A nanobody against a helical face of an ABM domain

An arginine stands out on this face of the target, an ABM domain-containing protein from unclassified Chloroflexota. Its positive charge sits among acidic helical residues, near a hydrophobic patch of strand. The binder is a nanobody of 115 residues, numbered sequentially along the chain. All the structures here, and every gain, loss or tie, are computed estimates, not measurements.

Target sequence: MGENNMVVVQNRITAPASMAERIEHGFGQHSNLNEQPGFVSFKLLKATQAPGVAEDEVLYIASTEWESMEAYEAWRSGDAFARAHSGGQGPMRATLEIFEVKVTR

Starting binder: EVQLVESGGGLVQTGDSLRLSCAASGSIVSNNVVAWFRQAPGKQRELVARVLRSGRIDYADFAKVRFTISRDTAKQTVYLQMSSLRPEDTAVYYCAVFTLSGDYWGQGTQVTVSS

Predicted starting complex, target first:
Amino acid sequence: MGENNMVVVQNRITAPASMAERIEHGFGQHSNLNEQPGFVSFKLLKATQAPGVAEDEVLYIASTEWESMEAYEAWRSGDAFARAHSGGQGPMRATLEIFEVKVTR
Amino acid sequence: EVQLVESGGGLVQTGDSLRLSCAASGSIVSNNVVAWFRQAPGKQRELVARVLRSGRIDYADFAKVRFTISRDTAKQTVYLQMSSLRPEDTAVYYCAVFTLSGDYWGQGTQVTVSS
Repeated sequence: MGENNMVVVQNRITAPASMAERIEHGFGQHSNLNEQPGFVSFKLLKATQAPGVAEDEVLYIASTEWESMEAYEAWRSGDAFARAHSGGQGPMRATLEIFEVKVTR
Repeated sequence: EVQLVESGGGLVQTGDSLRLSCAASGSIVSNNVVAWFRQAPGKQRELVARVLRSGRIDYADFAKVRFTISRDTAKQTVYLQMSSLRPEDTAVYYCAVFTLSGDYWGQGTQVTVSS
């Protein structure tokens, strides 16, 4: 078992159900993430069961995995991210959480 | 609400030096990634320099020799010392701080370098 400095960064997005297609389309566009040093993977997850989600809402998690926290920080503070501007629009609510990977099987 | 305010820009001549300052209204400079970006007219915003949480400092190629990023945690202020300025350094310079809870950007300070 090797040292594991990997992190998972999750953007938890709650939005009206009417925005589901816009959200999936936006995250489905190609990006340069695969070219970023230390990037491992991206998944957009849609909740099928989650407590506290209203019937007229959807919950997504945009989940990225990185070889290290420093790799994520370099991407987050880099040119590509700055050009995109962090801009939430409309009635979406988003919360960012960062996790160390402690166990992998 | 925490704000970043840049200052120190202006009109200078080729070869001059300038020191840009970025004052934070709250205590966000110490344990976060700090950076300077610039944007010239008609161009995309680009990284100039940053300090990662580990203390690692990264410079863009154009800045490696001529610019120095630093910070003063007591004053919650980020600096960019620019020397040997050239006309191509003409841009609006932005301070940024990247935190776990969000990103902060200043309004920018204009630097204009005449030949």

At the outset, the binder's CDR1 and CDR2 loops meet the target's Glu70, Glu73, Ala74 and Ser77. CDR3 reaches target Arg76, Ser77 and Ile98, while the framework covers target Gly78, Asp79, Ala82 and Arg83. Each variant makes replacements in the running best, initially this design.

Is predicted binding enhanced by R50Y with L100A? No, it is greatly diminished. The binder's Arg50, in CDR2, hydrogen-bonds to target Ser77 and the backbone of Ala74, while its Leu100, in CDR3, rests against target Ile98. The variant has no reliable placement, and either the lost polar group or the shortened hydrophobic side chain could be responsible.

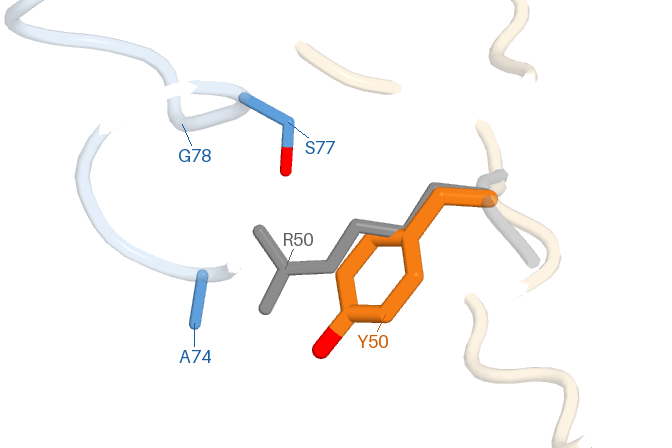
R50Y laid onto the earlier pose near Ala74, Ser77 and Gly78, with the old side chain gray, the new one orange and target residues blue. Throughout, dashed lines are the polar contacts of just the one model drawn; the description keeps to bonds found in a majority of the models.

Would you expect L100H to help the binder engage the target? No, it should hinder engagement. Histidine still touches target Ile98, but its polar ring probably suits that greasy strand residue less well than leucine does.

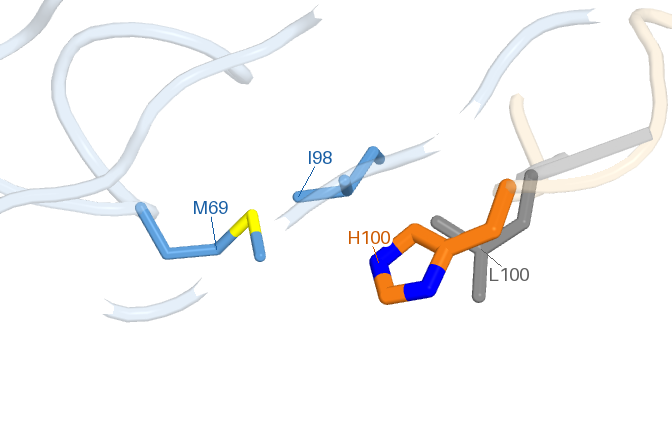
L100H with target Met69 and Ile98.

Would the binder bind better or worse after R50F and D103T? Much worse, by prediction, with no dependable pose. Phenylalanine cannot make Arg50's hydrogen bonds, and threonine cannot make the salt bridge from Asp103, in CDR3, to target Arg76. We cannot separate the two costs.

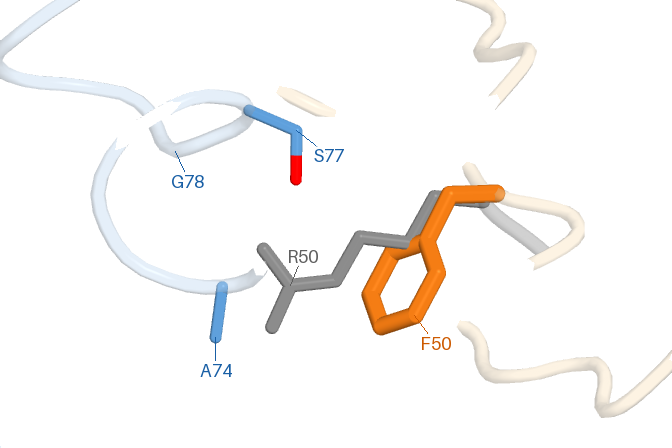
R50F laid onto the earlier pose near target Ala74, Ser77 and Gly78.

Would the variant with R50T and F98Y bind better or worse than the running best? Far worse, the prediction says, and its position is uncertain. Threonine is probably too short to reach Arg50's partners. However, Phe98, which lies in CDR3 against target Arg76 and Ser77, also gains a hydroxyl, so the cause is not isolated.

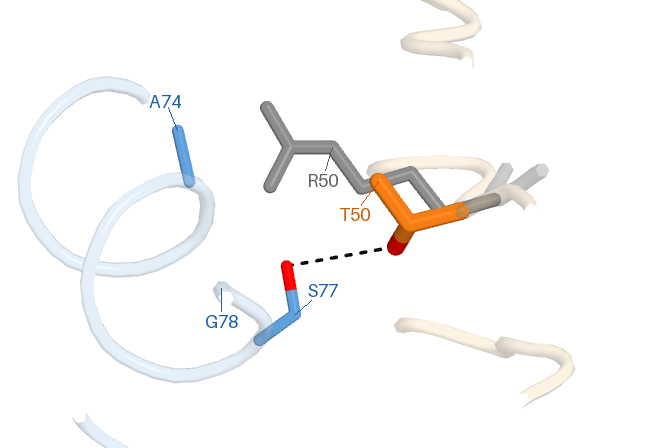
R50T with target Ala74, Ser77 and Gly78.

Does T99D hurt binding? No, it is predicted to help. Thr99 in CDR3 has no steady contact, whereas Asp99 hydrogen-bonds through its backbone to target Arg76. The acid may settle the loop or favor the nearby positive charge, although no salt bridge appears. This variant becomes the running best.

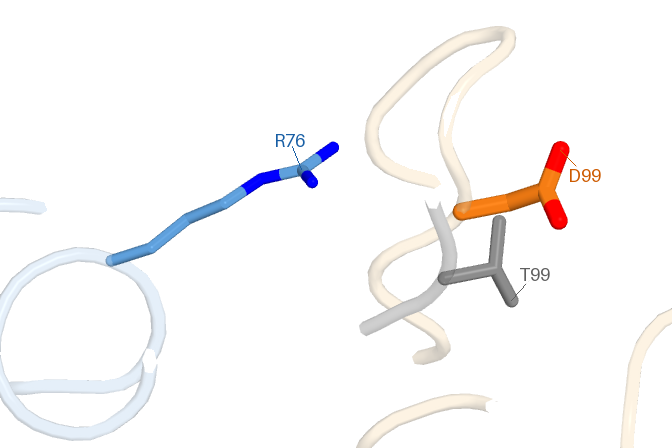
T99D with target Arg76.

Is F98W with D103Y an upgrade? No, a steep predicted downgrade. Both binder positions touch target Arg76, and both grow while one loses its charge. Crowding or the missing salt bridge could explain why the complex no longer takes a clear shape.

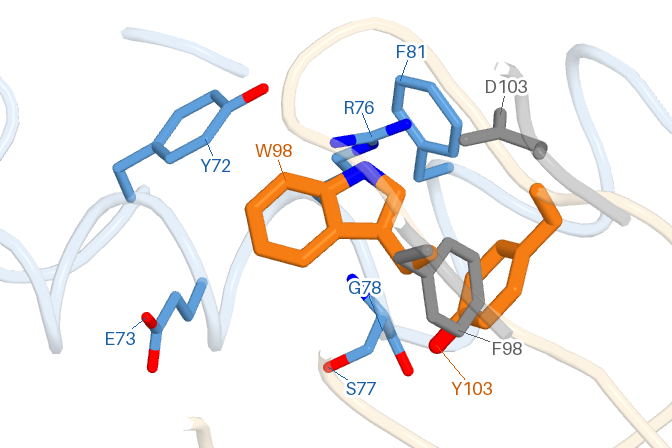
F98W and D103Y laid onto the earlier pose near target Glu73, Arg76, Ser77 and Phe81.

Is binding enhanced by S54T together with R56M? No, the estimate drops sharply, leaving no trustworthy pose. These CDR2 positions have faced target Glu70, with Arg56 forming a salt bridge. Methionine offers length without charge, a plausible cost, though threonine's extra methyl may matter too.

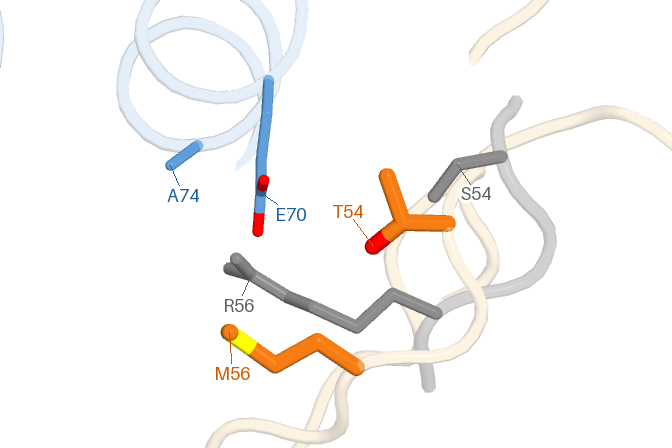
S54T and R56M with target Glu70 and Ala74.

Would you expect R53K to help? No, predicted engagement seems unaffected, and the running best stays. Lysine at this CDR2 position keeps the backbone hydrogen bond and close contact with target Glu73, but loses arginine's salt bridge. That bridge therefore appears dispensable.

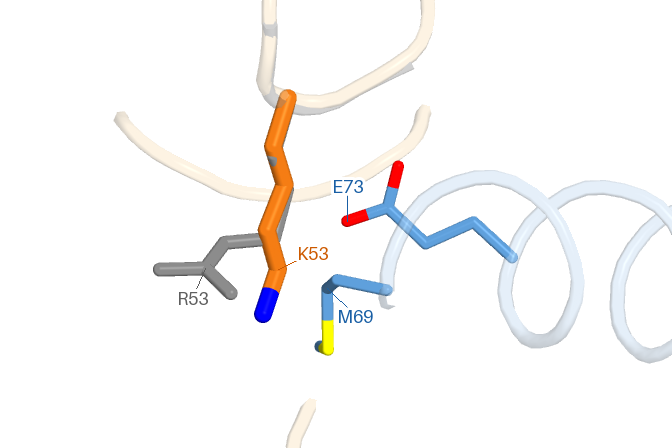
R53K with target Met69 and Glu73.

Would binding be better or worse after V33K? Far worse, as modelled. The binder's Val33, in CDR1, nestles against target Glu73. A positive charge beside an acid sounds attractive, but no convincing pose emerges, perhaps because lysine is too long for the space.

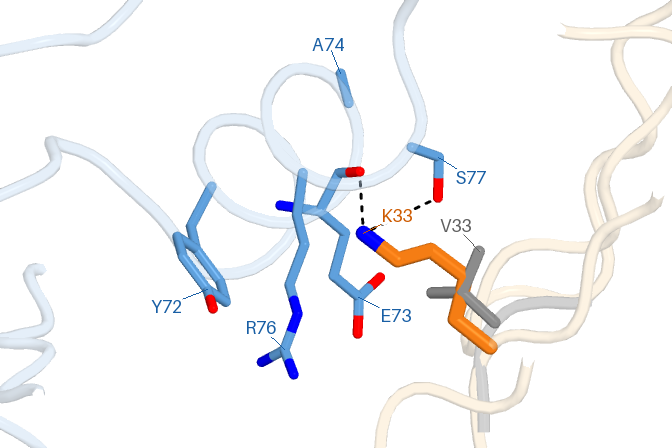
V33K with target Glu73, Arg76 and Ser77.

Would the R53P variant bind better or worse than the running best? It is expected to bind much worse, and cannot be placed with confidence. Proline lacks a backbone NH and restricts the chain's shape, so it may distort CDR2 just where it meets target Glu73.

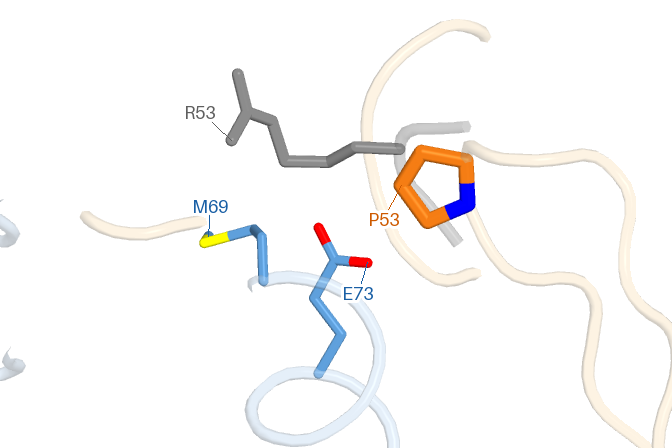
R53P with target Met69 and Glu73.

Does L100V hurt binding? No, predicted binding is essentially unchanged, and leucine is retained. Leu100 now spans target Leu96 and Ile98, while valine reaches only Leu96. Set beside the histidine result, this suggests that hydrophobic character matters more than full reach.

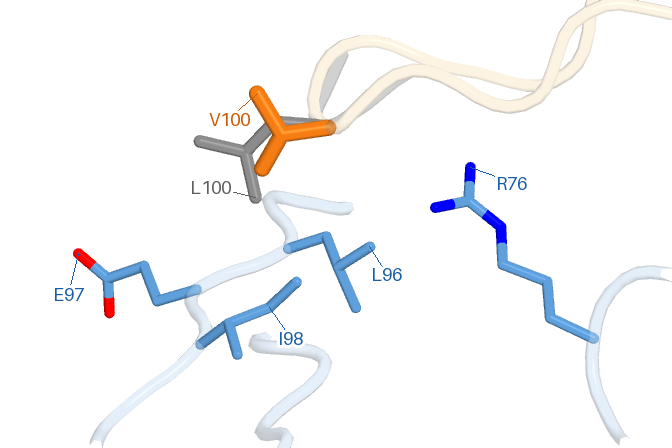
L100V with target Arg76, Leu96 and Ile98.

Is L52F with F98Y an upgrade? Yes, a predicted upgrade, and both are carried forward. In CDR2, Phe52 keeps leucine's contacts with target Glu70 and Glu73 and adds Ala74, while Tyr98 still lies against target Arg76 and Ser77. Broader coverage of the helix may outweigh the loss of binder Arg53's backbone bond to Glu73, but neither replacement can claim the gain alone.

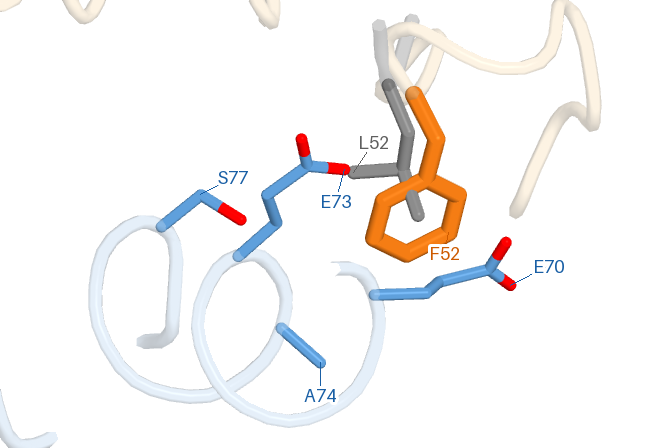
L52F with target Glu70, Glu73, Ala74 and Ser77.

Is binding enhanced by R50K and R56I? No, the computed binding is far weaker, with no settled pose. Lysine preserves the charge at binder position 50 but lacks arginine's broad hydrogen-bonding head. Isoleucine, meanwhile, gives up the salt bridge to target Glu70, and either change might suffice.

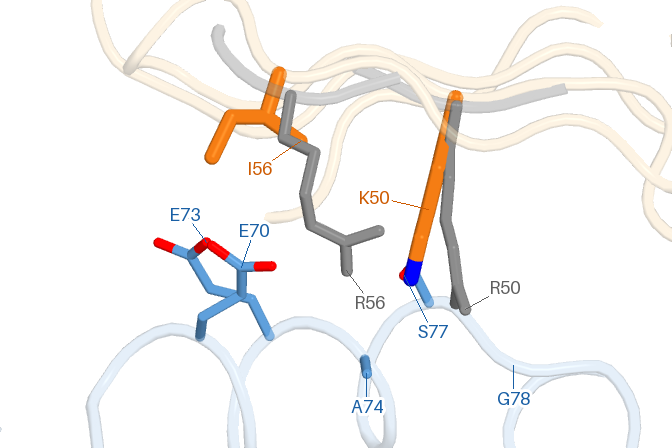
R50K and R56I laid onto the earlier pose near target Glu70, Ala74 and Ser77.

Would you expect R56S to help engagement? No, it should hinder it severely. Here Arg56 changes alone, and the binder no longer docks convincingly. Short, neutral serine cannot reproduce the salt bridge and close contact with target Glu70, which suggests that this pairing anchors CDR2.

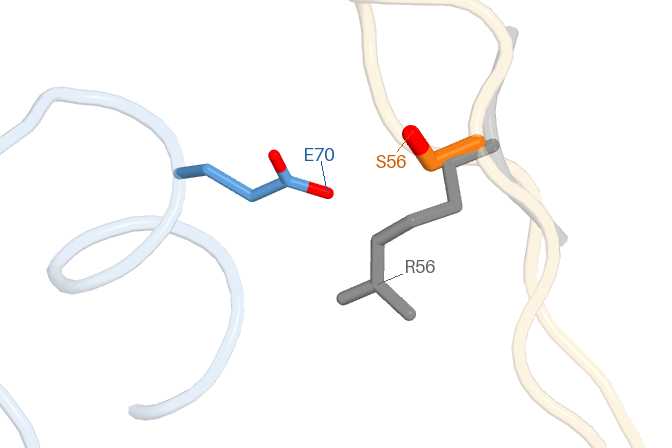
R56S with target Glu70.

Would the binder bind better or worse after R53T and I57P? Better, by prediction, and both join the running best. Thr53 trades the salt bridge to target Glu73 for a hydrogen bond, stays in close contact and restores the backbone bond. Binder position 57 has no steady target contact before or after, but proline might stiffen CDR2, so the credit remains undivided.

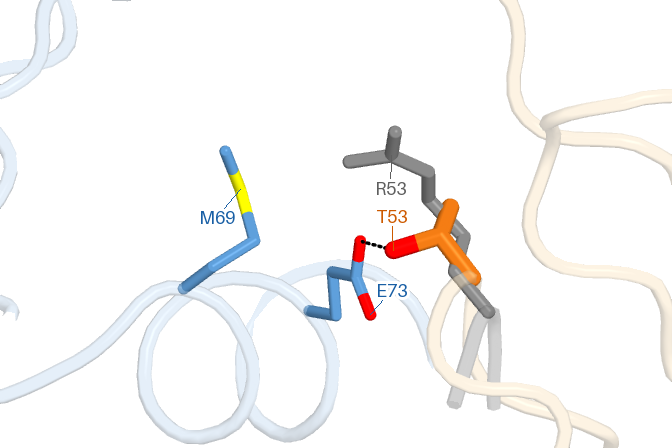
R53T with target Met69 and Glu73.

Would the variant with V33H and D99Q bind better or worse than the running best? Far worse in the prediction, which offers no firm pose. Histidine may crowd target Glu73 where valine fits, and glutamine removes a negative charge near target Arg76. Either or both could matter.

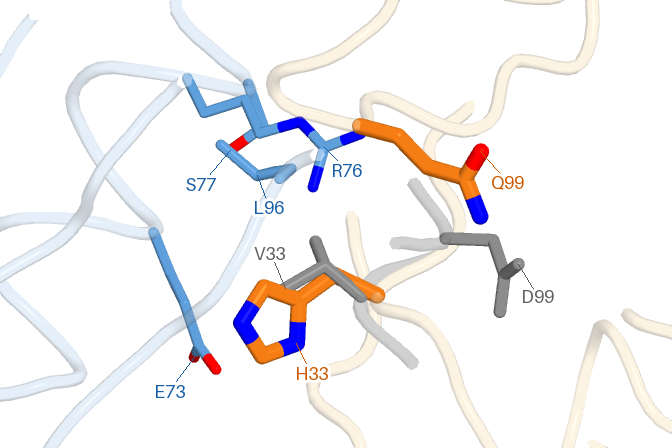
V33H and D99Q laid onto the earlier pose near target Glu73, Arg76 and Ser77.

Does F52N hurt binding? Yes, it is predicted to hurt badly, and the pose becomes unreliable. Phe52 covers target Glu70, Glu73 and Ala74. Even glutamates have nonpolar stems, which leucine or phenylalanine can probably cover better than a small polar amide.

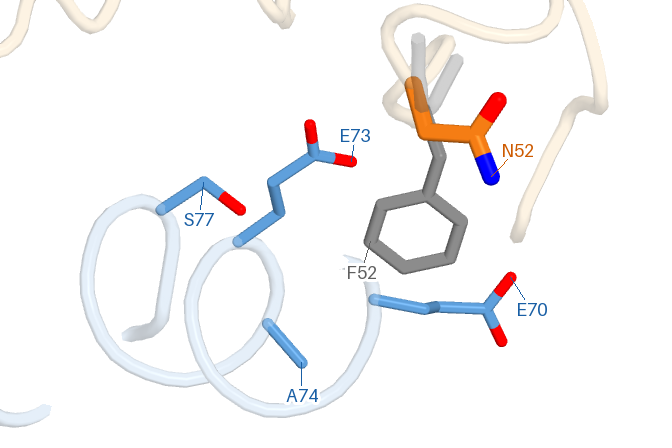
F52N laid onto the earlier pose near target Glu70, Glu73 and Ala74.

Is G102Y an upgrade? No, a large predicted downgrade. This CDR3 position keeps its backbone hydrogen bond to target Arg76, but the framework suffers: binder Phe37 leaves target Ala82, and binder Gln44 loses its hold on target Arg83. Accommodating the ring may shift the whole nanobody.

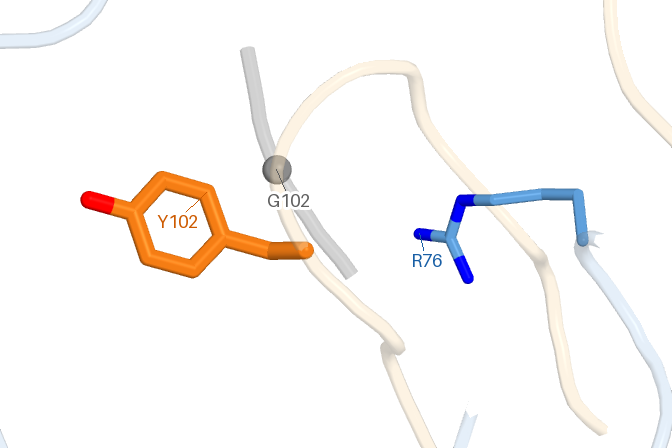
G102Y with target Arg76.

Is binding enhanced by R56H with D103E? No, it is predicted to be much diminished. His56 touches and hydrogen-bonds to target Glu70, and binder Ser54 gains a bond there, but the salt bridge is gone. Glu103 keeps its charge yet only grazes target Arg76. Losing both bridges plausibly outweighs the new bonds, though their shares are unknown.

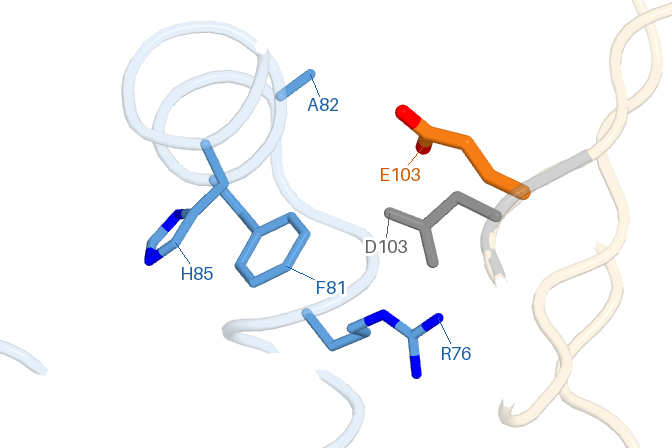
D103E with target Arg76, Phe81, Ala82 and His85.

The best design overall carries L52F, R53T, I57P, F98Y and T99D. It is predicted to bind far better than the start, with a confidently modelled interface.

Final binder: EVQLVESGGGLVQTGDSLRLSCAASGSIVSNNVVAWFRQAPGKQRELVARVFTSGRPDYADFAKVRFTISRDTAKQTVYLQMSSLRPEDTAVYYCAVYDLSGDYWGQGTQVTVSS

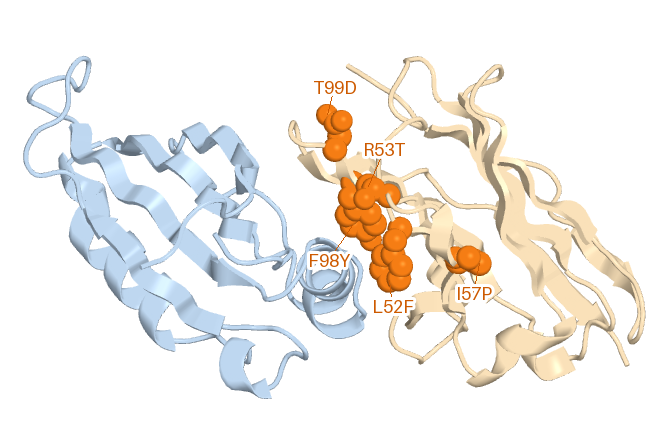
The whole final complex, with the target pale blue, the binder pale orange and side chains that differ from the start as orange spheres.

What does this target want? Along its helix, the predictions favor arginine at binder position 56 to pair with target Glu70, a substantial hydrophobic side chain at 52, and compact valine at 33 beside target Glu73. Position 53 need not be charged: threonine appears in the best design, accompanied by proline at 57. Arg50 is worth keeping for its bonds to target Ala74 and Ser77, although it is never replaced alone.

Around target Arg76, the predictions favor aspartate at binder position 99 and glycine at 102, with phenylalanine or tyrosine at 98. Asp103 supplies the salt bridge, though it too changes only in pairs. Leucine or valine at binder position 100 suits the hydrophobic strand, and the framework's contacts with target Gly78, Asp79, Ala82 and Arg83 complete the interface. The predictions discourage bulk at binder positions 33 and 102, proline at 53, polar side chains at 52 and 100, and removal of the charge at 56.